# Shaping a minibinder against a phage head-tail connector protein

We start with a 94-residue helical minibinder, which lays its first two helices across a largely helical face of its target, a head-tail connector protein from unclassified Caudoviricetes. Every structure and outcome we discuss is a computed prediction, and none comes from an experiment.

Here is the target: MTEPDFITIDQLRHQLNLAPDEGEDSMLALYCSAAEKSVRNHINREIYADGAEIPEEDITGMHICDDLIIGMLMTASSFWQTRELNSVGIEVYKVPQLVDLTIGIYRERVL

And here is the starting binder: PSKSEVLQALFIVFLVFMQAKNEKDKKELAQMFKEFVEEQGGFSFDEVFEDIEEMIDEIYEEAIEEYGEEKELYKELKEIAKEILKEMKELVNQ

This is the structural model for those sequences.
Amino acid sequence: MTEPDFITIDQLRHQLNLAPDEGEDSMLALYCSAAEKSVRNHINREIYADGAEIPEEDITGMHICDDLIIGMLMTASSFWQTRELNSVGIEVYKVPQLVDLTIGIYRERVL
Amino acid sequence: PSKSEVLQALFIVFLVFMQAKNEKDKKELAQMFKEFVEEQGGFSFDEVFEDIEEMIDEIYEEAIEEYGEEKELYKELKEIAKEILKEMKELVNQ
Repeated sequence: MTEPDFITIDQLRHQLNLAPDEGEDSMLALYCSAAEKSVRNHINREIYADGAEIPEEDITGMHICDDLIIGMLMTASSFWQTRELNSVGIEVYKVPQLVDLTIGIYRERVL
Repeated sequence: PSKSEVLQALFIVFLVFMQAKNEKDKKELAQMFKEFVEEQGGFSFDEVFEDIEEMIDEIYEEAIEEYGEEKELYKELKEIAKEILKEMKELVNQ
């Protein structure tokens, strides 16, 4: 099972008000790990554990902080909520979402 | 987890994969998805790959029919989605 680096499955469960055995650990871990990478991509900096030394050559690196943890948990919660809608929409509504994800790149460049 | 749940996880991974700025993150995402699929049991990665390719084709063929005024764009988006899926497979086989 892939383990997230900074947030935990338990934190995500608490934020989502899930029972302790609700939601599969592997799915929650995937959403947590994906959320961490999404936040890292957004800030475009390497994130280091509290107390870890940032390599001298990494001039943009930063330590994990509460704001990033909150952002990661909010992002993971959004993935979980989108999962519920995608579950309903995979049969019919998935096409507009997938298209919109890829069209957005082109539309921003045009303006 | 069902095939539907695996496909849901894949679309989340696709979203983050498209955002990724470096090959290390892309490889980690691809490996994460492969491990997820294999931990769930009942699917080989190869089986899920083929099913996802078929679903991508069906989704975009329906979009091409429904949104004909942007037909060429949807054809390009289908190829991009299939390229991302193939890139993920290549990365996990390194």

The core of this contact is hydrophobic: binder Ile12, Val13, Val16, Met32 and Phe36 cover a patch that includes target Met27, Leu30, Tyr31 and Phe79. At the rim, binder Asp25 and Glu28 form salt bridges with target Arg40 and Lys37. Each variant is made from the best design so far, which we call the parent, and is compared with it. Mutations are always in the binder.

## 1. Gln8 to Asn, Asp25 to Glu, Glu72 to Lys

Together, these mutations leave predicted binding about the same. Where Gln8 rests against target Arg83, the shorter Asn hydrogen-bonds to its backbone. Glu25 keeps the salt bridge to target Arg40 but sits near the negative Glu46, so gain and cost may cancel as the pose shifts. Position 72 makes no lasting contact. We keep the parent.

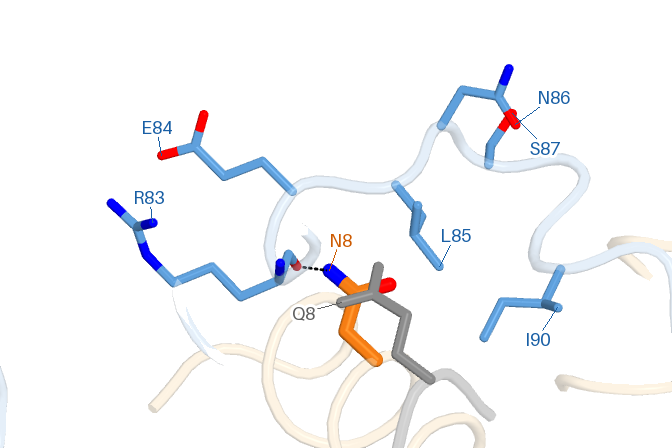
Gln8 to Asn, with the old side chain gray, the new one orange, and target residues, including Arg83 and Leu85, blue. These views use one predicted model apiece and draw its polar contacts as dashes; a bond that most other predictions lack is treated as absent in the text.

## 2. Glu50 to Asp

This single mutation is predicted to strengthen binding greatly. Yet neither side chain, on helix 3, steadily touches the target. The binder settles differently: its Pro1 meets target Glu24 and Met27, and its Ala9 meets Tyr31, while its Val16 leaves Ala34. The effect seems indirect, and the contacts don't tell us why a shorter acid causes it. This becomes the parent.

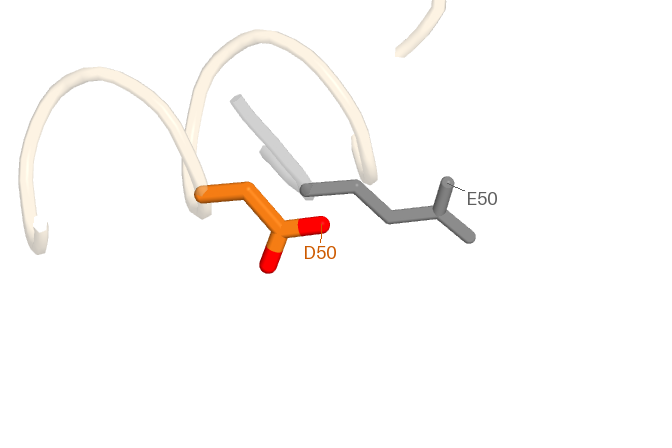
Glu50 to Asp, with no target residue near enough to draw.

## 3. Gln8 to Asn, Tyr60 to Phe

The pair is predicted to strengthen binding. Asn8 adds a hydrogen bond to the backbone of target Arg83 and contact with Leu85. On helix 3, Phe60 gives up tyrosine's hydrogen bond to target Thr102 and its contact with Val99, lying instead against Leu98 and Thr102. A plain ring may suit that fairly nonpolar surface, but we can't divide the credit. Both go forward.

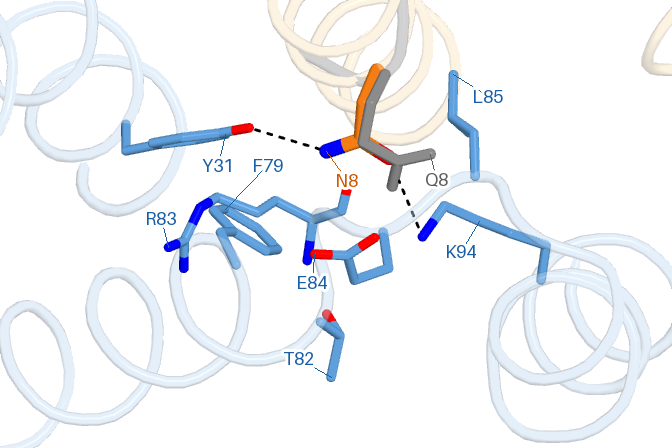
Gln8 to Asn beside target Tyr31, Arg83, Leu85 and Lys94.

## 4. Pro1 to Asp, Leu77 to Lys

Here the prediction is weaker binding. Leu77, on helix 4, nestles against target Thr102, Ile103 and Tyr106, and lysine lets go of that patch. Asp1 keeps proline's neighbors but brings a negative charge beside target Glu24. Either lost hydrophobic contact or repulsion could be responsible, and the parent stays.

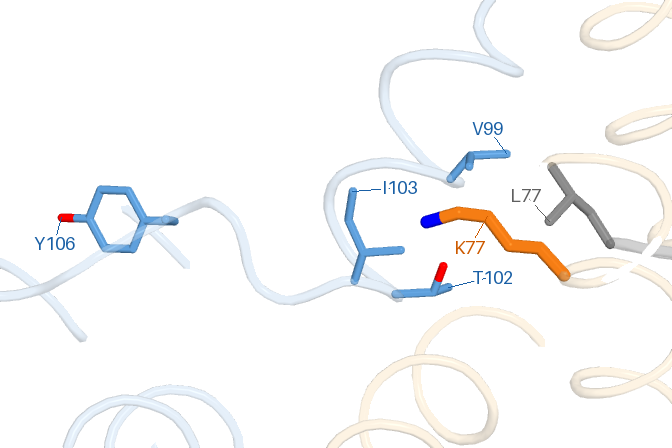
Leu77 to Lys facing target Val99, Thr102, Ile103 and Tyr106.

## 5. Ser4 to Tyr, Gln40 to Glu

These mutations are predicted to weaken binding. Gln40 only grazes target Ser26, whereas Glu40 lies against Glu24, plausibly an unfavorable meeting of acids. Tyr4 loses serine's faint touch on target Leu85. The pose moves, costing binder Pro1 its contacts and binder Asn8 its hydrogen bond to target Arg83. Neither mutation is kept.

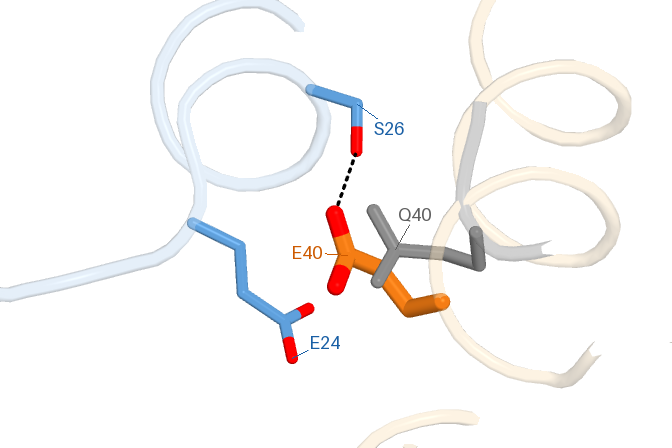
Gln40 to Glu near target Glu24 and Ser26, with the old binder laid onto the new pose.

## 6. Leu7 to Trp, Glu28 to Trp

Predicted binding weakens sharply. Trp28 spreads over target Thr2, Ser33 and Lys37, but it cannot replace glutamate's salt bridge to that lysine. Trp7 just reaches target Ile90, where leucine had no steady partner. Extra bulk may be a poor exchange for a charge pair at the rim, and we stay with the parent.

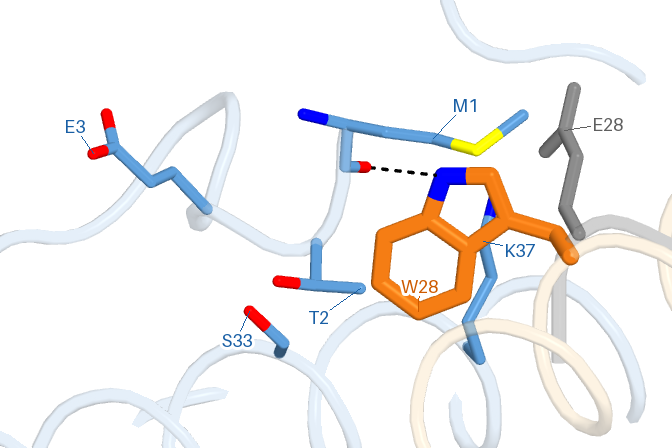
Glu28 to Trp beside target Thr2, Ser33 and Lys37.

## 7. Gln19 to Tyr

On its own, this mutation is predicted to weaken binding greatly. Gln19 fits against target Asn41 and Leu101, and tyrosine merely brushes them. Farther away, binder Glu62 loses contact with target Val95. We can infer that this site, at the end of helix 1, accommodates a slim polar side chain better than a broad ring. Glutamine stays.

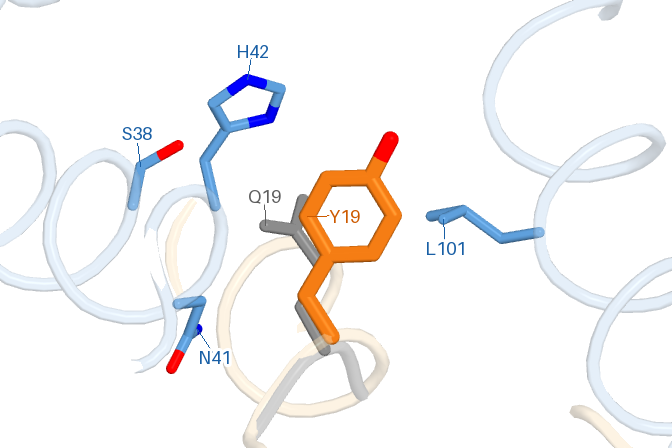
Gln19 to Tyr among target Ser38, Asn41, His42 and Leu101.

## 8. Gln19 to Met, Ala20 to Ser

The modelled effect is to weaken binding. Met19 keeps target Leu101 but trades Asn41 for Ser38. Ser20 hydrogen-bonds to target Asn41, which alanine hardly reaches, while the backbone of binder Val16 loses its own bond to that residue. So the new hydrogen bond looks like a replacement more than an addition. We set both aside.

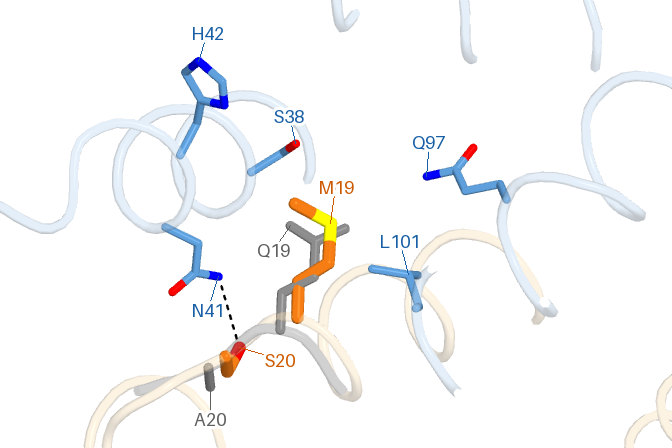
Gln19 to Met and Ala20 to Ser near target Ser38, Asn41 and Leu101.

## 9. Met18 to Gln, Leu29 to Trp, Leu73 to Phe

This trio is predicted to weaken binding by a wide margin. The polar Gln18 abandons methionine's contact with target Leu98. Trp29 extends beyond leucine's partner, target Lys37, to Ser33 and Ala34, and position 73 switches from target Tyr106 to Val99. The pose shifts and helix 1 sheds other contacts, perhaps displaced by the larger rings. The parent stands.

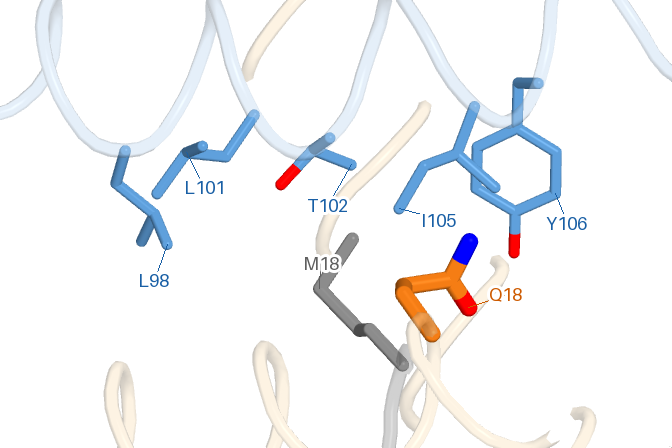
Met18 to Gln opposite target Leu98, Leu101, Thr102 and Ile105.

## 10. Asn8 to Ala, Gln19 to Asn

Shortening both side chains is predicted to weaken binding severely. Alanine cannot make Asn8's hydrogen bond to the backbone of target Arg83, and it also loses Leu85. Asn19 retains target Asn41 and bonds to Arg109, but no longer reaches Leu101. The binder shifts, suggesting that one or both positions help seat helix 1. Neither goes forward.

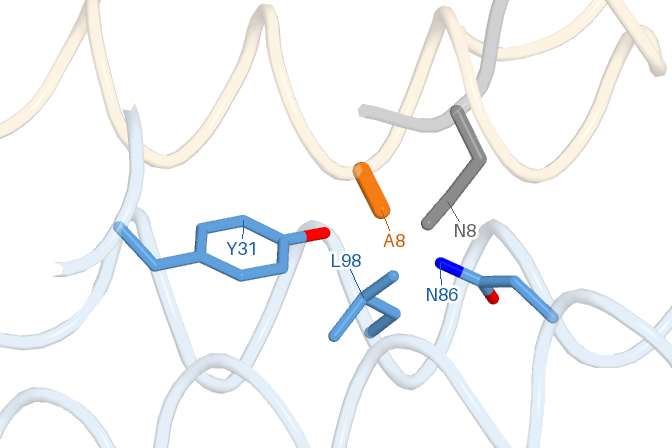
Asn8 to Ala with target Tyr31, Asn86 and Leu98, the old binder laid onto the new pose.

## 11. Ala9 to Ile, Ile12 to Val

Binding is predicted to weaken. Ile9 adds target Leu30 to alanine's contacts with Met27 and Tyr31, while the smaller Val12 keeps target Phe79 but loses Tyr31. Moving bulk one turn along the helix may spoil the fit around that tyrosine, though we can't blame either mutation alone. We retain the parent.

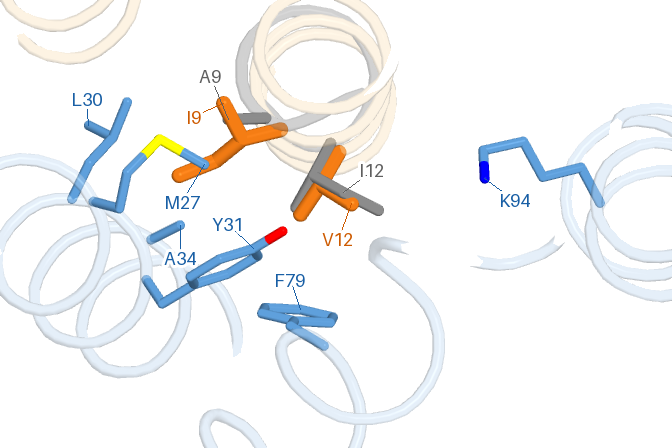
Ala9 to Ile and Ile12 to Val over target Met27, Leu30, Tyr31 and Phe79.

## 12. Pro1 to Tyr, Ala63 to Asp

We get a large predicted weakening, although both positions keep their neighbors. Tyr1 still lies on target Glu24 and Met27, and Asp63 still skims Val95 and Val99. A charge beside those valines may be costly, and binder Val16 loses its backbone hydrogen bond to target Asn41, but the contacts hardly explain the size of the drop. Both are discarded.

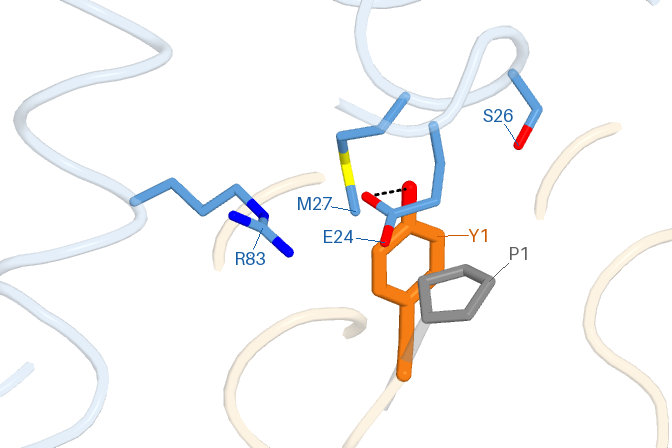
Pro1 to Tyr beside target Glu24, Ser26, Met27 and Arg83.

## 13. Phe11 to Tyr, Tyr67 to Trp

These aromatic swaps are expected to weaken binding. Position 11 moves from target Lys94 to Gln97, Leu98 and Leu101, and position 67 goes from grazing target Val95 to resting on Pro96. As the pose shifts, binder Pro1 disengages and binder Asn8 loses its bond to the Arg83 backbone of the target. Those losses may outweigh the gains, and the parent remains.

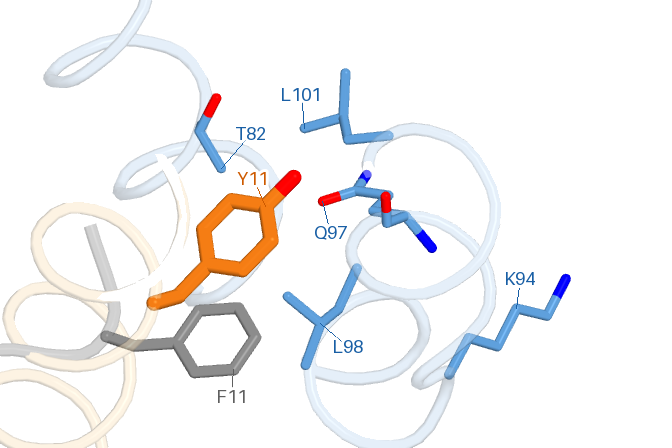
Phe11 to Tyr among target Lys94, Gln97, Leu98 and Leu101.

## 14. Phe36 to Leu, Glu62 to Asp

This pair is predicted to weaken binding. The ring of Phe36 spans target Ser26, Met27 and Leu30, whereas leucine reaches only Leu30. Asp62 escapes the like charge of target Glu91 but also gives up Val95. Both smaller side chains cover less of the target, a plausible reason for the loss. We keep neither.

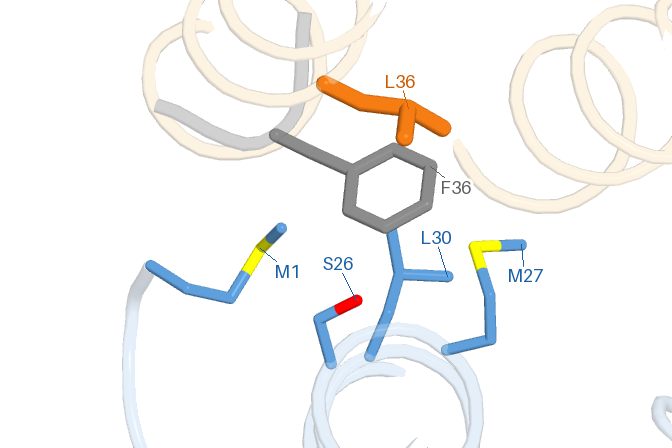
Phe36 to Leu against target Met1, Ser26, Met27 and Leu30.

## 15. Pro1 to Ser, Asn8 to Asp, Gln19 to Glu

Together these are predicted to strengthen binding. Where proline simply leans on target Glu24, Ser1 hydrogen-bonds to it through both backbone and side chain. Asp8 exchanges the bond to target Arg83's backbone for a hydrogen bond to Tyr31 and a salt bridge to Lys94. Glu19 keeps target Asn41 and Leu101 and bonds to Ser38. The apparent advantage is better polar pairing without added bulk. All three enter the parent.

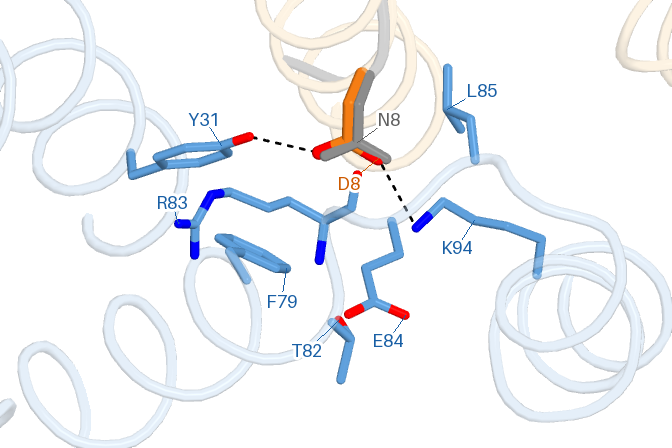
Asn8 to Asp among target Tyr31, Arg83, Leu85 and Lys94.

## 16. Asn22 to Thr

Predicted binding is essentially unchanged. Asn22 sits in the loop after helix 1 and only brushes target Arg40, and threonine makes no steady contact. There seems to be little here to lose, and we keep asparagine.

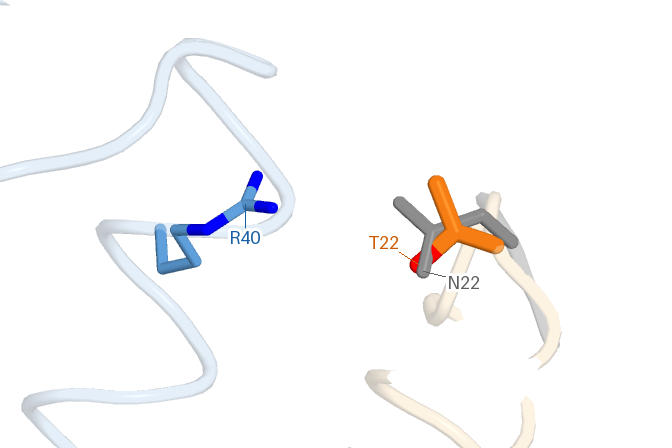
Asn22 to Thr near target Arg40.

## 17. Asn22 to His, Ile56 to Tyr

The combination is predicted to weaken binding greatly. His22 turns a faint touch on target Arg40 into a hydrogen bond, but Tyr56 loses isoleucine's contact with target Leu98. The pose shifts, and binder Ser1 comes away from target Glu24 and Met27. Perhaps the ring on helix 3 fits poorly, though it isn't tested alone. The parent holds.

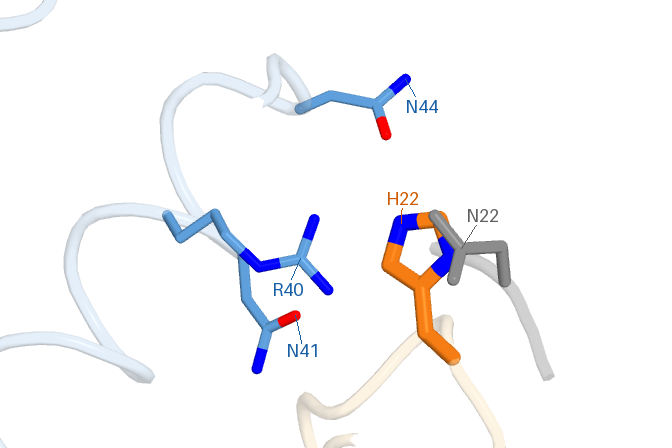
Asn22 to His beside target Arg40, Asn41 and Asn44.

## 18. Ile12 to Val, Glu62 to Ile

Here binding is predicted to strengthen. Ile62 preserves glutamate's contacts with target Glu91 and Val95 while removing a negative charge beside Glu91, which probably relieves repulsion. Val12 holds both target Tyr31 and Phe79, unlike in variant 11, so its fit appears to depend on its surroundings. Binder Leu15 also gains target Leu98. We carry both forward.

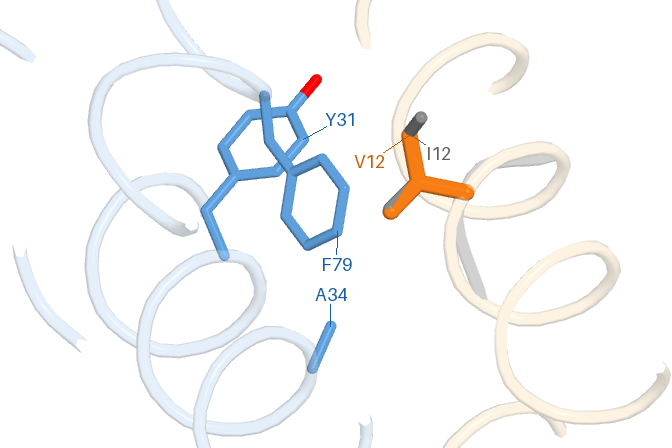
Ile12 to Val facing target Tyr31, Ala34 and Phe79.

## 19. Ser1 to Pro, Asp8 to Asn, Glu19 to Gln

Reversing the mutations of variant 15 is predicted to weaken binding. Pro1 loses the hydrogen bonds to target Glu24. Asn8 still bonds to target Tyr31, but the salt bridge to Lys94 becomes a hydrogen bond. Gln19 keeps all of glutamate's contacts, including target Ser38. That points toward positions 1 and 8, without isolating either. We keep the parent.

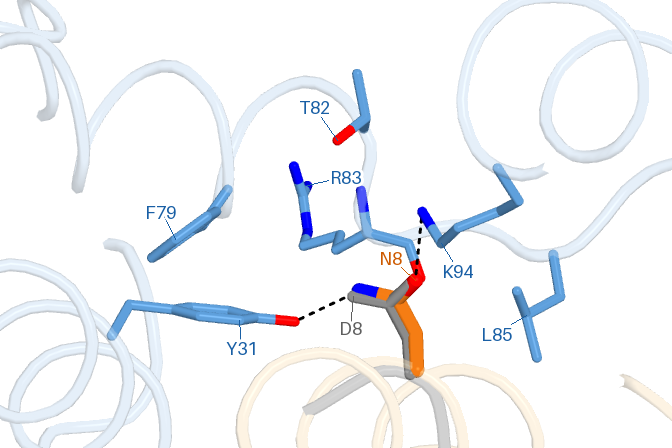
Asp8 to Asn among target Tyr31, Arg83, Leu85 and Lys94.

## What this target wants

The best design overall is variant 18: SSKSEVLDALFVVFLVFMEAKNEKDKKELAQMFKEFVEEQGGFSFDEVFDDIEEMIDEIFEIAIEEYGEEKELYKELKEIAKEILKEMKELVNQ

It carries Pro1 to Ser, Gln8 to Asp, Ile12 to Val, Gln19 to Glu, Glu50 to Asp, Tyr60 to Phe and Glu62 to Ile. It is predicted to bind far more strongly than the start, with a confidently modelled interface.

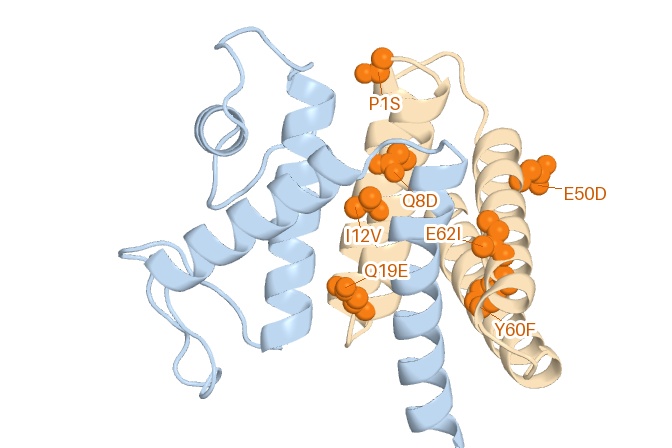
The final complex, with the target pale blue, the binder pale orange, and side chains that differ from the start as orange spheres.

The predictions favor close-fitting hydrophobic coverage of two target surfaces. Binder Ala9, Val12, Val13, Val16, Met32 and Phe36 cover the patch around target Leu30, Tyr31 and Phe79. Binder Leu15, Met18, Ile56, Phe60, Leu73 and Leu77 follow the target helix from Gln97 to Tyr106.

Around that core, they favor compact polar partners: serine at binder position 1 for target Glu24, aspartate at 8 for Tyr31 and Lys94, and acids at 25 and 28 for Arg40 and Lys37. Binder position 19 does best with the length and polarity of glutamate or glutamine, and position 62 seems to suit an uncharged side chain that still reaches target Val95. Binder Asp50 is strongly favored, for reasons its contacts don't reveal.

Most mutations came in groups, so our cautions are inferences. The predictions generally disfavor new acids beside target Glu24, charges against hydrophobic patches, and larger aromatic rings, whose new contacts often come at the expense of ones the binder already has.